Side-chain replacements in a minibinder against a DprA winged helix domain

The target is a DprA winged helix domain-containing protein from Acidobacteriota, and the sequence used may cover only one domain of it. The site poses a problem of mixed chemistry: methionine, proline and leucine side chains, spread over helices and a connecting loop, lie between acidic and basic groups. A binder has to cover the nonpolar surface while accommodating charges of both signs at its edges.

Target sequence: MTPEPTPRNEETLRRVQGEFLEMPGLRLTEPQARRLWGLDHDVCEALLQTLVDANFLFRTRDGAFMRVEQTPLRAGLRARTEKIAAA

Starting binder, 84 residues: SLSPAEEERRWMRHIMAFRDAWRRVRRRNGERVPWTADAVREAIRSIDDPEVAREALDVLDGRPVPESPAAEFYAGLFAAARAA

Predicted structure:
């Protein structure tokens, strides 16, 4: 289920996704997210479900949304070194 | 004691204050500021609401706080920063 995004919905989706990127441990239920971003229920649920469908978020057992872990497991865990780009 | 609605409003006050504070840290220090206890503490220090700032700092530093939705939220949010 993916209605074609409009420019406004796409901008809001990027902002929502950005919040989860900015605060790595962020955990929100739909009502908390709706109130935090000032969205209607249907809009908020659709955006969160879109991010779940994209494997960016997952639903916890108690009904909250959190980021999916980005680092895949391998034989032995390895820290990823990322260089901060200078402008 | 607080009703569920009152607890939700209190939680909202906490998360909104911290979100705004973290955005201030990112504006000051760059979008790639690491998620660490020092950076989170800088954000908390910028919160003008002393009740919010004190509770967030207590959770970050591992001091006992009364159980509440806000305290549980901070514990989860700050776990990675405390480990770093």
């Amino acid at each position: 289920m993916t209605p074609e995004p409009t420019p406004r919905n796409e901008e809001t989706l990027r902002r929502v996704q950005g919040e989860f990127l900015e605060m790595p441990g962020l955990r929100l239920t739909e009502p908390q997210a709706r109130r935090l971003w000032g969205l209607d229920h249907d809009v908020c649920e659709a955006l969160l479900q879109t991010l779940v469908d994209a494997n960016f978020l997952f639903r916890t057992r108690d009904g909250a949304f959190m980021r999916v872990e980005q680092t895949p497991l391998r034989a032995g865990l390895r820290a990823r070194t990322e260089k901060i780009a200078a402008a | 004691s607080l009703s569920p609605a009152e607890e939700e409003r209190r939680w909202m006050r906490h998360i909104m204050a911290f979100r705004d504070a973290w955005r201030r840290v990112r504006r000051r220090n760059g979008e790639r500021v690491p998620w660490t206890a020092d950076a989170v503490r800088e954000a908390i220090r910028s919160i003008d609401d002393p009740e919010v700032a004190r509770e967030a700092l207590d959770v970050l530093d591992g001091r006992p706080v009364p159980e509440s939705p806000a305290a549980e939220f901070y514990a989860g949010l700050f776990a990675a920063a405390r480990a770093a």

The binder presents its first helix, a loop residue and part of its fourth helix to this site. All structures and all effects on binding described here come from a predictive model, and none has been measured. Each trial alters the parent sequence, meaning the best design so far, and is judged against it. Replacements always refer to the binder.

Trial 1. W11Y with M12W is predicted to weaken binding. Both positions are on the first helix, where the parent's W11 lies against target L28 and Q32, and its M12 against target R35 and L36. The variant shrinks one side chain and enlarges its neighbor, and the model cannot place it reliably on the target. The loss cannot be assigned to either replacement, and neither is kept.

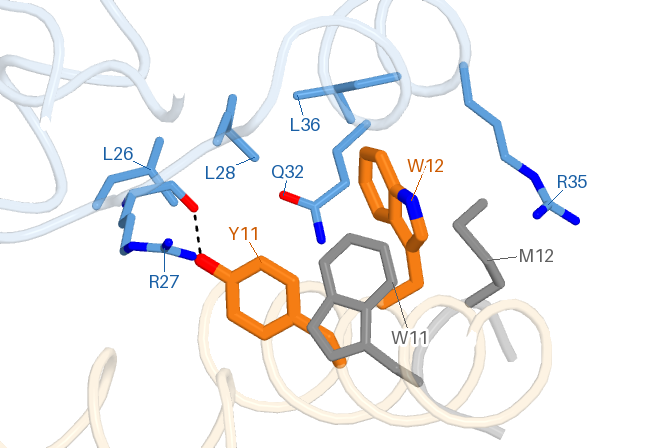
W11Y and M12W near target L28, Q32, R35 and L36, with old side chains in gray, new ones in orange and target residues in blue. In every panel, a dashed line is a polar contact in that particular model; the discussion ignores those that don't recur across predictions.

Trial 2. G76D leaves predicted binding about the same. The glycine, on the fourth helix, only grazes target G25, whereas the aspartate forms a salt bridge with target R27. An exposed ion pair may repay little more than the cost of taking both charges partly out of water. The parent sequence keeps its glycine.

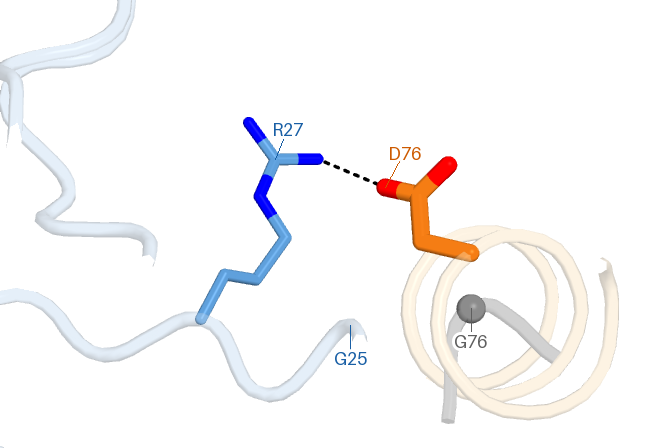
G76D with target G25 and R27.

Trial 3. With E8R, the modelled interaction gets weaker. Binder E8, early in the first helix, rests against target R35 and forms a salt bridge with it. The arginine variant has no dependable bound arrangement. A likely reason is that the replacement turns an attraction into a repulsion between positive charges. E8 stays.

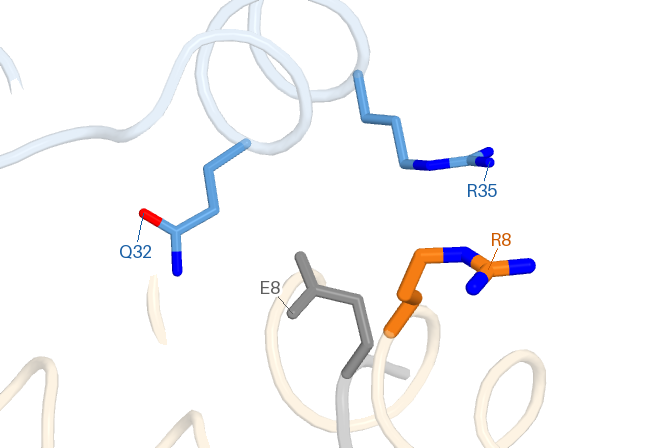
E8R beside target Q32 and R35.

Trial 4. The pair R19L and R26Y is expected to hurt binding. In the parent's first helix, R19 lies along target E19 and M23, while R26 touches target E22 and pairs with its charge. The model is unsure where the variant sits. Removing positive charge opposite an acidic patch could be responsible, as could the altered shapes, and the trial does not separate the positions. Both arginines are retained.

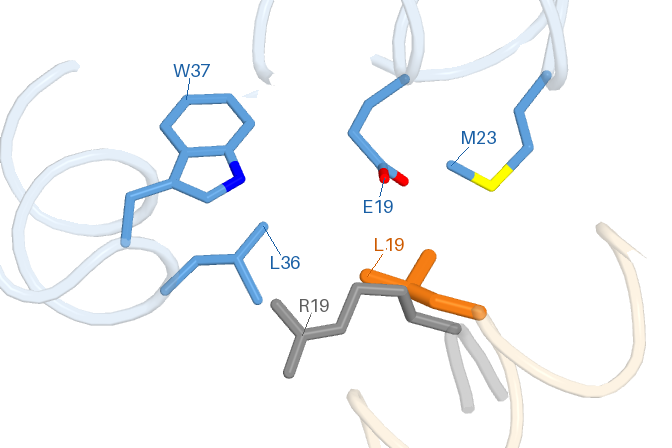
R19L among target E19, M23, L36 and W37.

Trial 5. R19M is computed to be roughly neutral for binding. Methionine keeps the arginine's contacts with target E19 and M23 and also reaches target L36. Elsewhere, binder I15 picks up target L28, while binder F73 loses target L26. This suggests that a long, flexible chain can serve at position 19 in this parent even without a charge. With no clear gain, the replacement is not adopted.

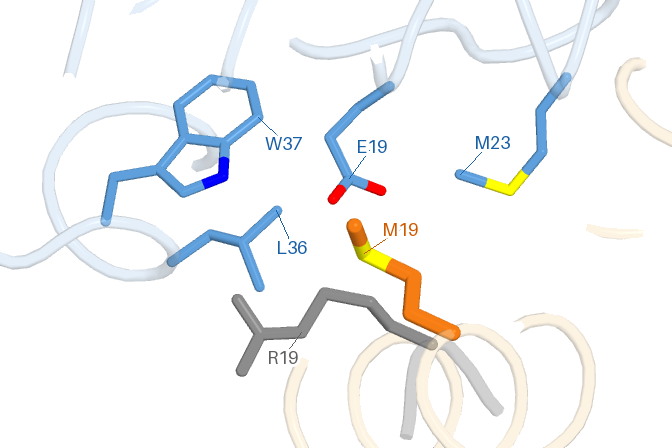
R19M with target E19, M23, L36 and W37 around it.

Trial 6. R9Y makes no appreciable difference to the modelled interaction. Binder R9, on the first helix, just brushes target R35, and the tyrosine makes no persistent contact with the target. The position appears to be peripheral, so an aromatic ring there has little to cover. The parent sequence is unchanged.

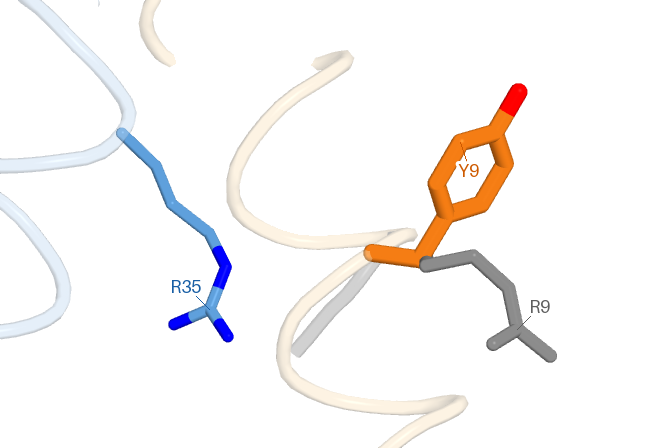
R9Y and target R35.

Trial 7. A binder carrying E8Y and W22I is far less likely to bind, by the model. Position 8 gives up the glutamate that pairs with target R35. Farther along the first helix, the parent's W22 lies against target E22 and M23 and hydrogen bonds to the backbone of that glutamate. Isoleucine has neither the broad ring nor the NH donor of tryptophan. No reliable complex emerges, the share of each replacement is unresolved, and both are discarded.

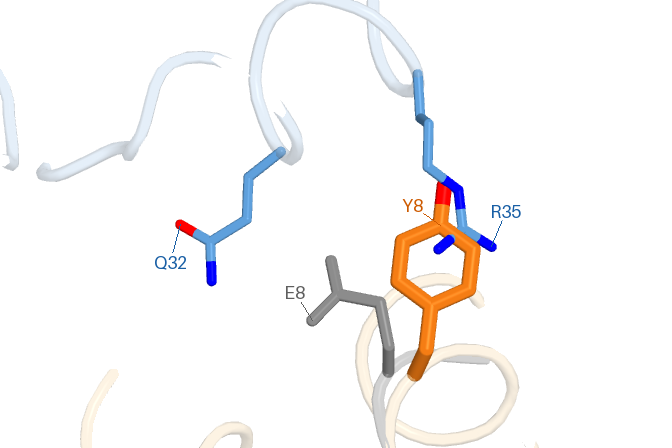
E8Y near target Q32 and R35, with the variant laid onto the parent's pose.

Trial 8. R9L together with F18L is computed to be unfavorable. In the parent's first helix, R9 hardly meets target R35, whereas F18 sits against target M23. Aromatic rings often pair well with methionine, and leucine offers a smaller surface. Since position 9 tolerates tyrosine, F18L is the likelier cause, but it is not tested alone and the variant's placement is uncertain. Neither replacement goes forward.

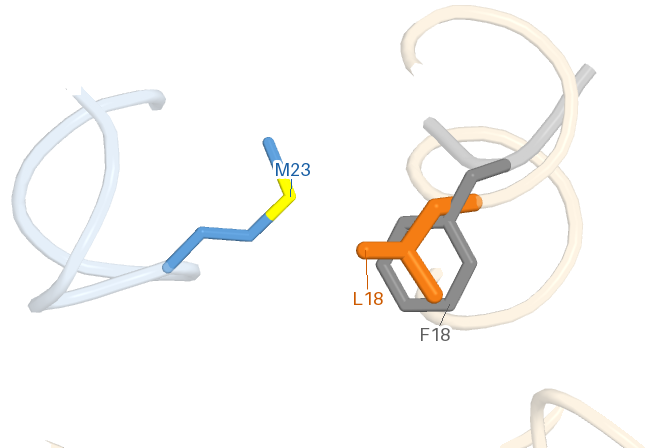
F18L next to target M23.

Trial 9. R19I is predicted to weaken binding. The arginine's contacts with target E19 and M23 give way to a complex the model cannot settle. Loss of charge is an insufficient explanation, because methionine is tolerated here. Isoleucine is shorter and branches next to the backbone, so it may lack the reach and flexibility to lie along those target residues. R19 remains.

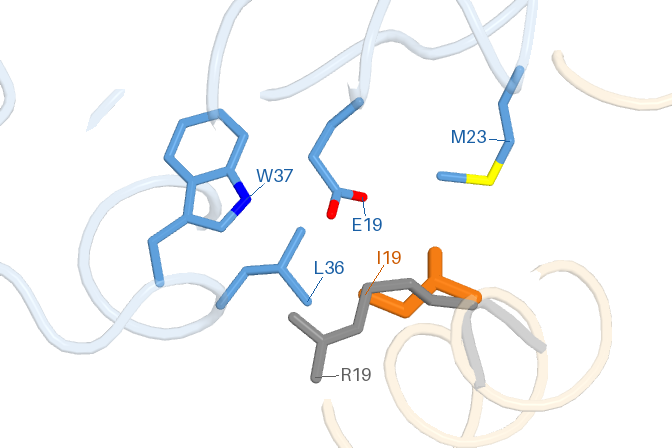
R19I laid onto the parent's pose, with target E19, M23, L36 and W37.

Trial 10. E8Y on its own is expected to hurt binding. The glutamate that pairs with target R35 is gone, and no trustworthy pose shows what the tyrosine does instead. Its rigid ring may fit too poorly to make up for the lost salt bridge. The drop is smaller than in trial 7, which implies that W22I adds damage of its own there. The replacement is rejected.

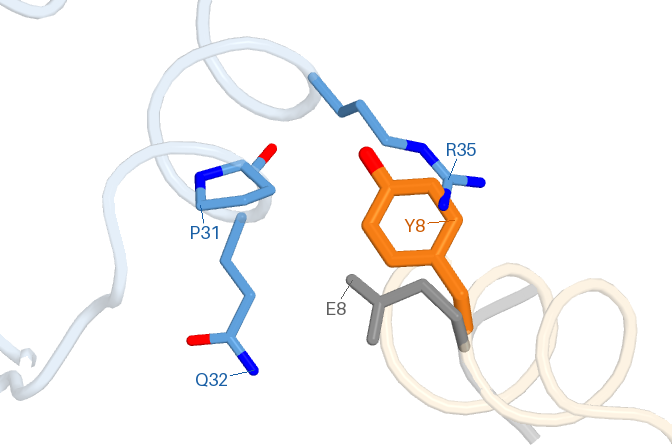
E8Y laid onto the parent's pose, near target P31, Q32 and R35.

Trial 11. With F73H, the modelled interaction gets much weaker. Binder F73 projects from the fourth helix onto target L26, and the histidine variant cannot be positioned with confidence. Histidine keeps a flat ring but brings polar nitrogens, which probably suit a leucine surface poorly. The parent sequence keeps F73.

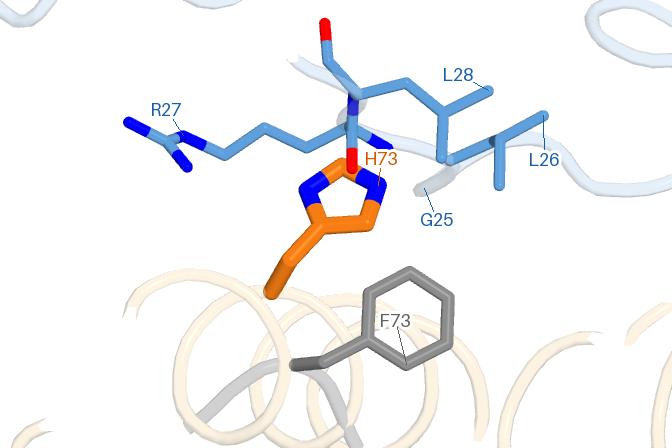
F73H laid onto the parent's pose, beside target G25, L26, R27 and L28.

Trial 12. I15F with W35F is predicted to strengthen binding greatly. On the first helix, I15 touches only target L36, while F15 spans target M23, L26 and L36. In the binder's loop, W35 covers target M23 and P24, and the smaller F35 keeps only P24. Binder R23 also gains packing against target E22, and binder L77 against target M23. The ring at position 15 plausibly fills the nonpolar center of the site better, though this trial cannot divide the credit. The double variant becomes the parent sequence.

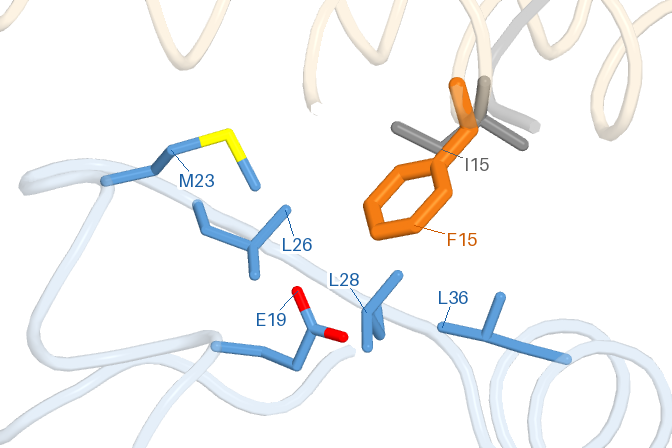
I15F among target E19, M23, L26, L28 and L36.

Trial 13. F15L is computed to be strongly unfavorable. Leucine holds on to target L36 but loses the ring's contacts with target M23 and L26. As binder F35 is still present, the result shows that the new parent's predicted advantage depends on position 15. Nonpolar character is evidently not enough, and leucine's short, forked shape may be a poor fit. F15 stays.

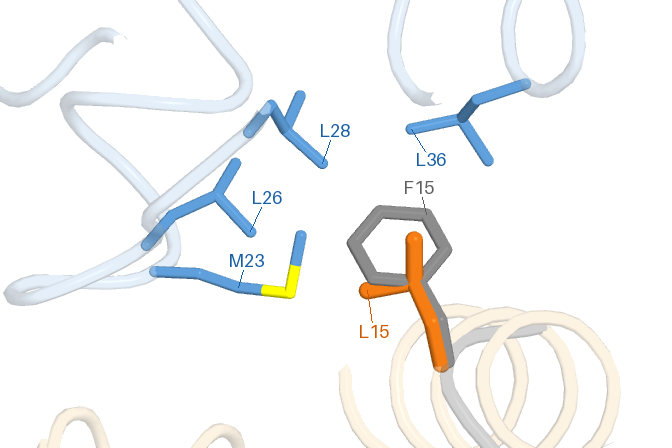
F15L with target M23, L26, L28 and L36, the parent binder laid onto the new pose.

Trial 14. The variant with M12W and R19H is less likely to bind, by the model. W12 keeps the methionine's contacts with target R35 and L36 and adds target Q32. H19 exchanges a salt bridge with target E19 for a hydrogen bond and loses target M23. Binder F15 shifts from target M23 toward L28, and binder A80 gains target P24, while binder E8 and R23 lose their packing on target R35 and E22, respectively. The short histidine may unsettle the first helix, but its effect is not isolated. The pair is dropped.

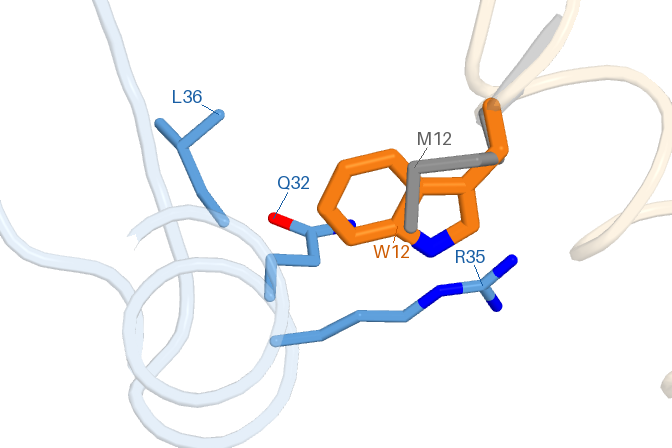
M12W with target Q32, R35 and L36, the parent binder laid onto the new pose.

Trial 15. F73Y is expected to hurt binding severely. The parent's phenylalanine rests on target L26, and adding only a hydroxyl leaves the model without a credible complex. The hydroxyl may crowd its surroundings or be buried without a partner. Together with the histidine result, this suggests that position 73 prefers a wholly nonpolar ring, and F73 is retained.

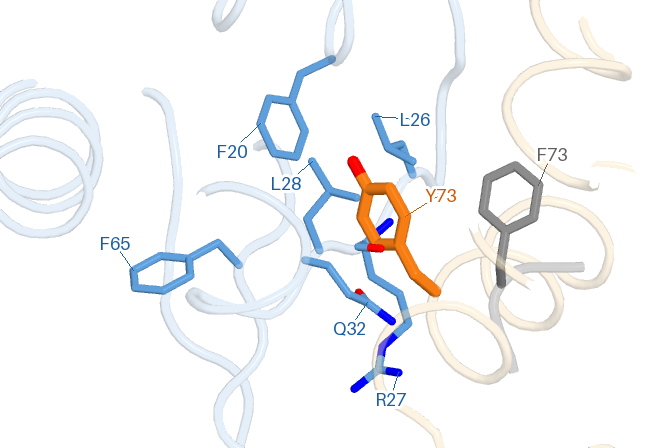
F73Y laid onto the parent's pose, with target F20, L26, R27, L28, Q32 and F65.

Trial 16. R23N combined with F35I is predicted to weaken binding sharply. Binder R23, on the first helix, forms salt bridges with target E19 and E22, which a short, neutral asparagine cannot reproduce. In the binder's loop, isoleucine replaces the flat ring that lies on target P24. Either loss could matter, and the variant has no well-defined pose to help distinguish them. Neither is carried forward.

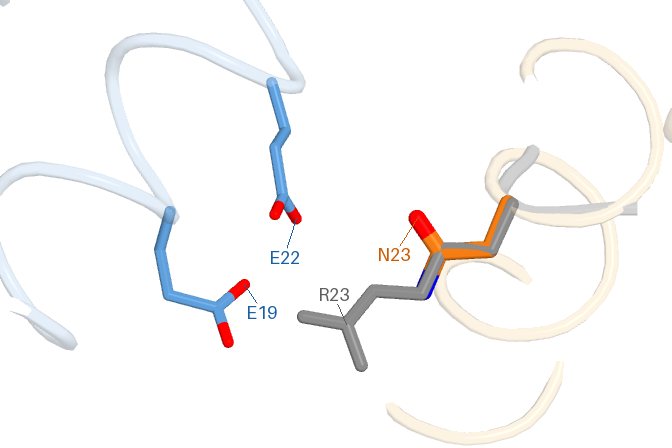
R23N opposite target E19 and E22.

Trial 17. With E8M, the modelled interaction gets stronger. The salt bridge to target R35 disappears, but methionine still lies against that arginine and extends to target P31 and Q32. Binder A80 also comes into contact with target P24. A flexible, uncharged chain seems to gain more from this surface than the ion pair provides, while avoiding arginine's repulsion and tyrosine's rigid bulk. M8 enters the parent sequence.

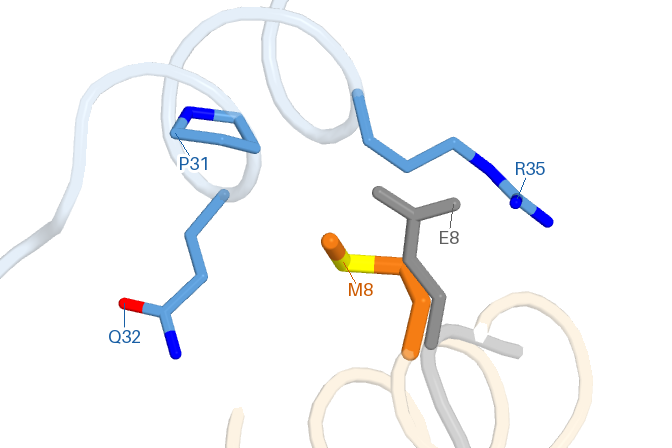
E8M with target P31, Q32 and R35.

Trial 18. F15M leaves the computed binding essentially level. Methionine touches only target L36, giving up the phenylalanine's contacts with target M23 and L26. Leucine has that same reduced footprint in trial 13 and fares much worse, so the contacts do not explain the difference. Methionine's flexibility may help, as may the M8 now in the parent. F15 is kept.

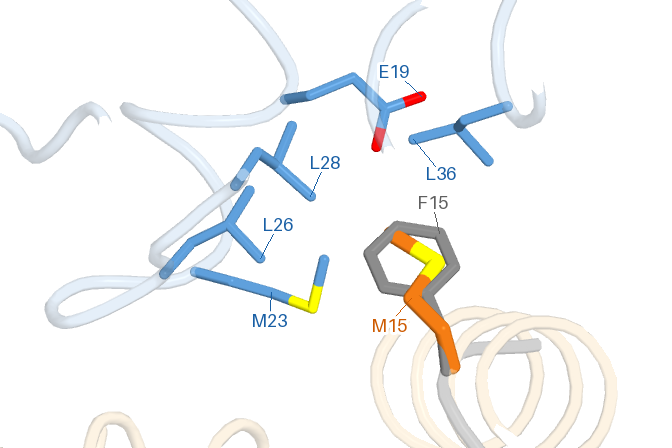
F15M among target E19, M23, L26, L28 and L36.

Trial 19. M12W alone is computed to be favorable. Tryptophan meets the same target residues as methionine, R35 and L36, so new partners do not account for the gain. Its broad ring may cover the arginine and leucine more fully. The result casts suspicion on W11Y and R19H, which accompany it in trials 1 and 14, although those trials use different parents. W12 is carried forward.

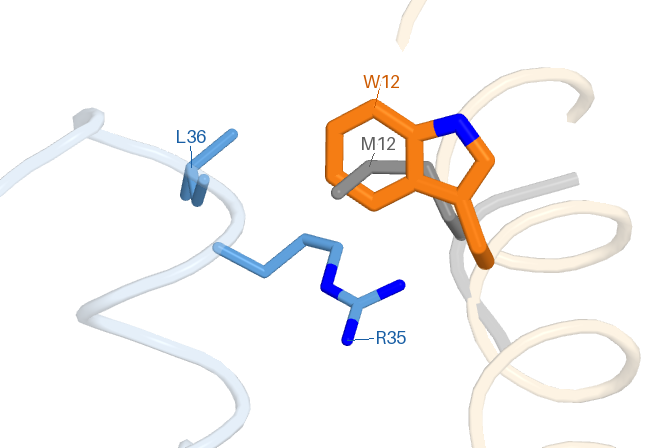
M12W beside target R35 and L36.

The best design overall comes from trial 19 and differs from the start by E8M, M12W, I15F and W35F. It is predicted to bind far better than the starting binder, and the model is confident in its interface.

Final sequence: SLSPAEEMRRWWRHFMAFRDAWRRVRRRNGERVPFTADAVREAIRSIDDPEVAREALDVLDGRPVPESPAAEFYAGLFAAARAA

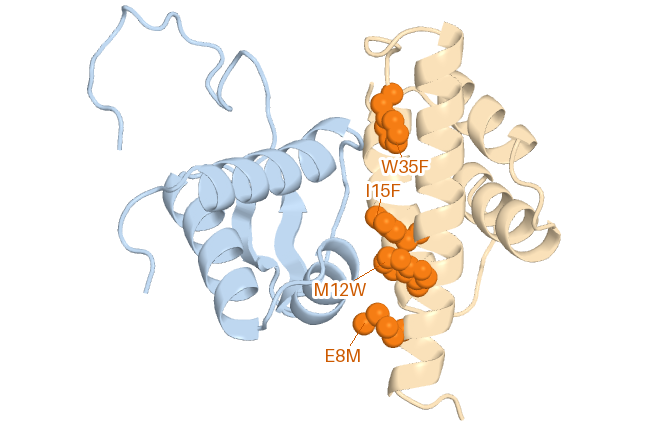
The whole final complex, with the target in pale blue, the binder in pale orange and the side chains that differ from the start as orange spheres.

For this target, the predictions favor a nonpolar center carried mainly by the binder's first helix. Phenylalanine at position 15 spans target M23, L26 and L36, and methionine is an acceptable substitute. Toward target P31, Q32, R35 and L36, a flexible methionine at 8 and a broad tryptophan at 12 are preferred. Binder W11 covers target L28 and Q32, and binder F18 covers target M23, though both are altered only in pairs. Around the target's loop, position 73 calls for a nonpolar ring against target L26, supported by binder F35, L77 and A80.

At the acidic edge formed by target E19 and E22, the favored design has long, positive arginines at 19, 23 and 26, with binder W22 hydrogen bonding to the target backbone. Methionine can stand in at 19, at least in the starting sequence. Binder E72 lies near the like charge of target D62, a possible liability that remains untested.

The predictions argue against arginine or tyrosine at 8, leucine at 15, isoleucine at 19 or 22, and polar rings at 73, the evidence at 22 being indirect. They show no benefit from a tyrosine at the peripheral position 9 or an added salt bridge at 76.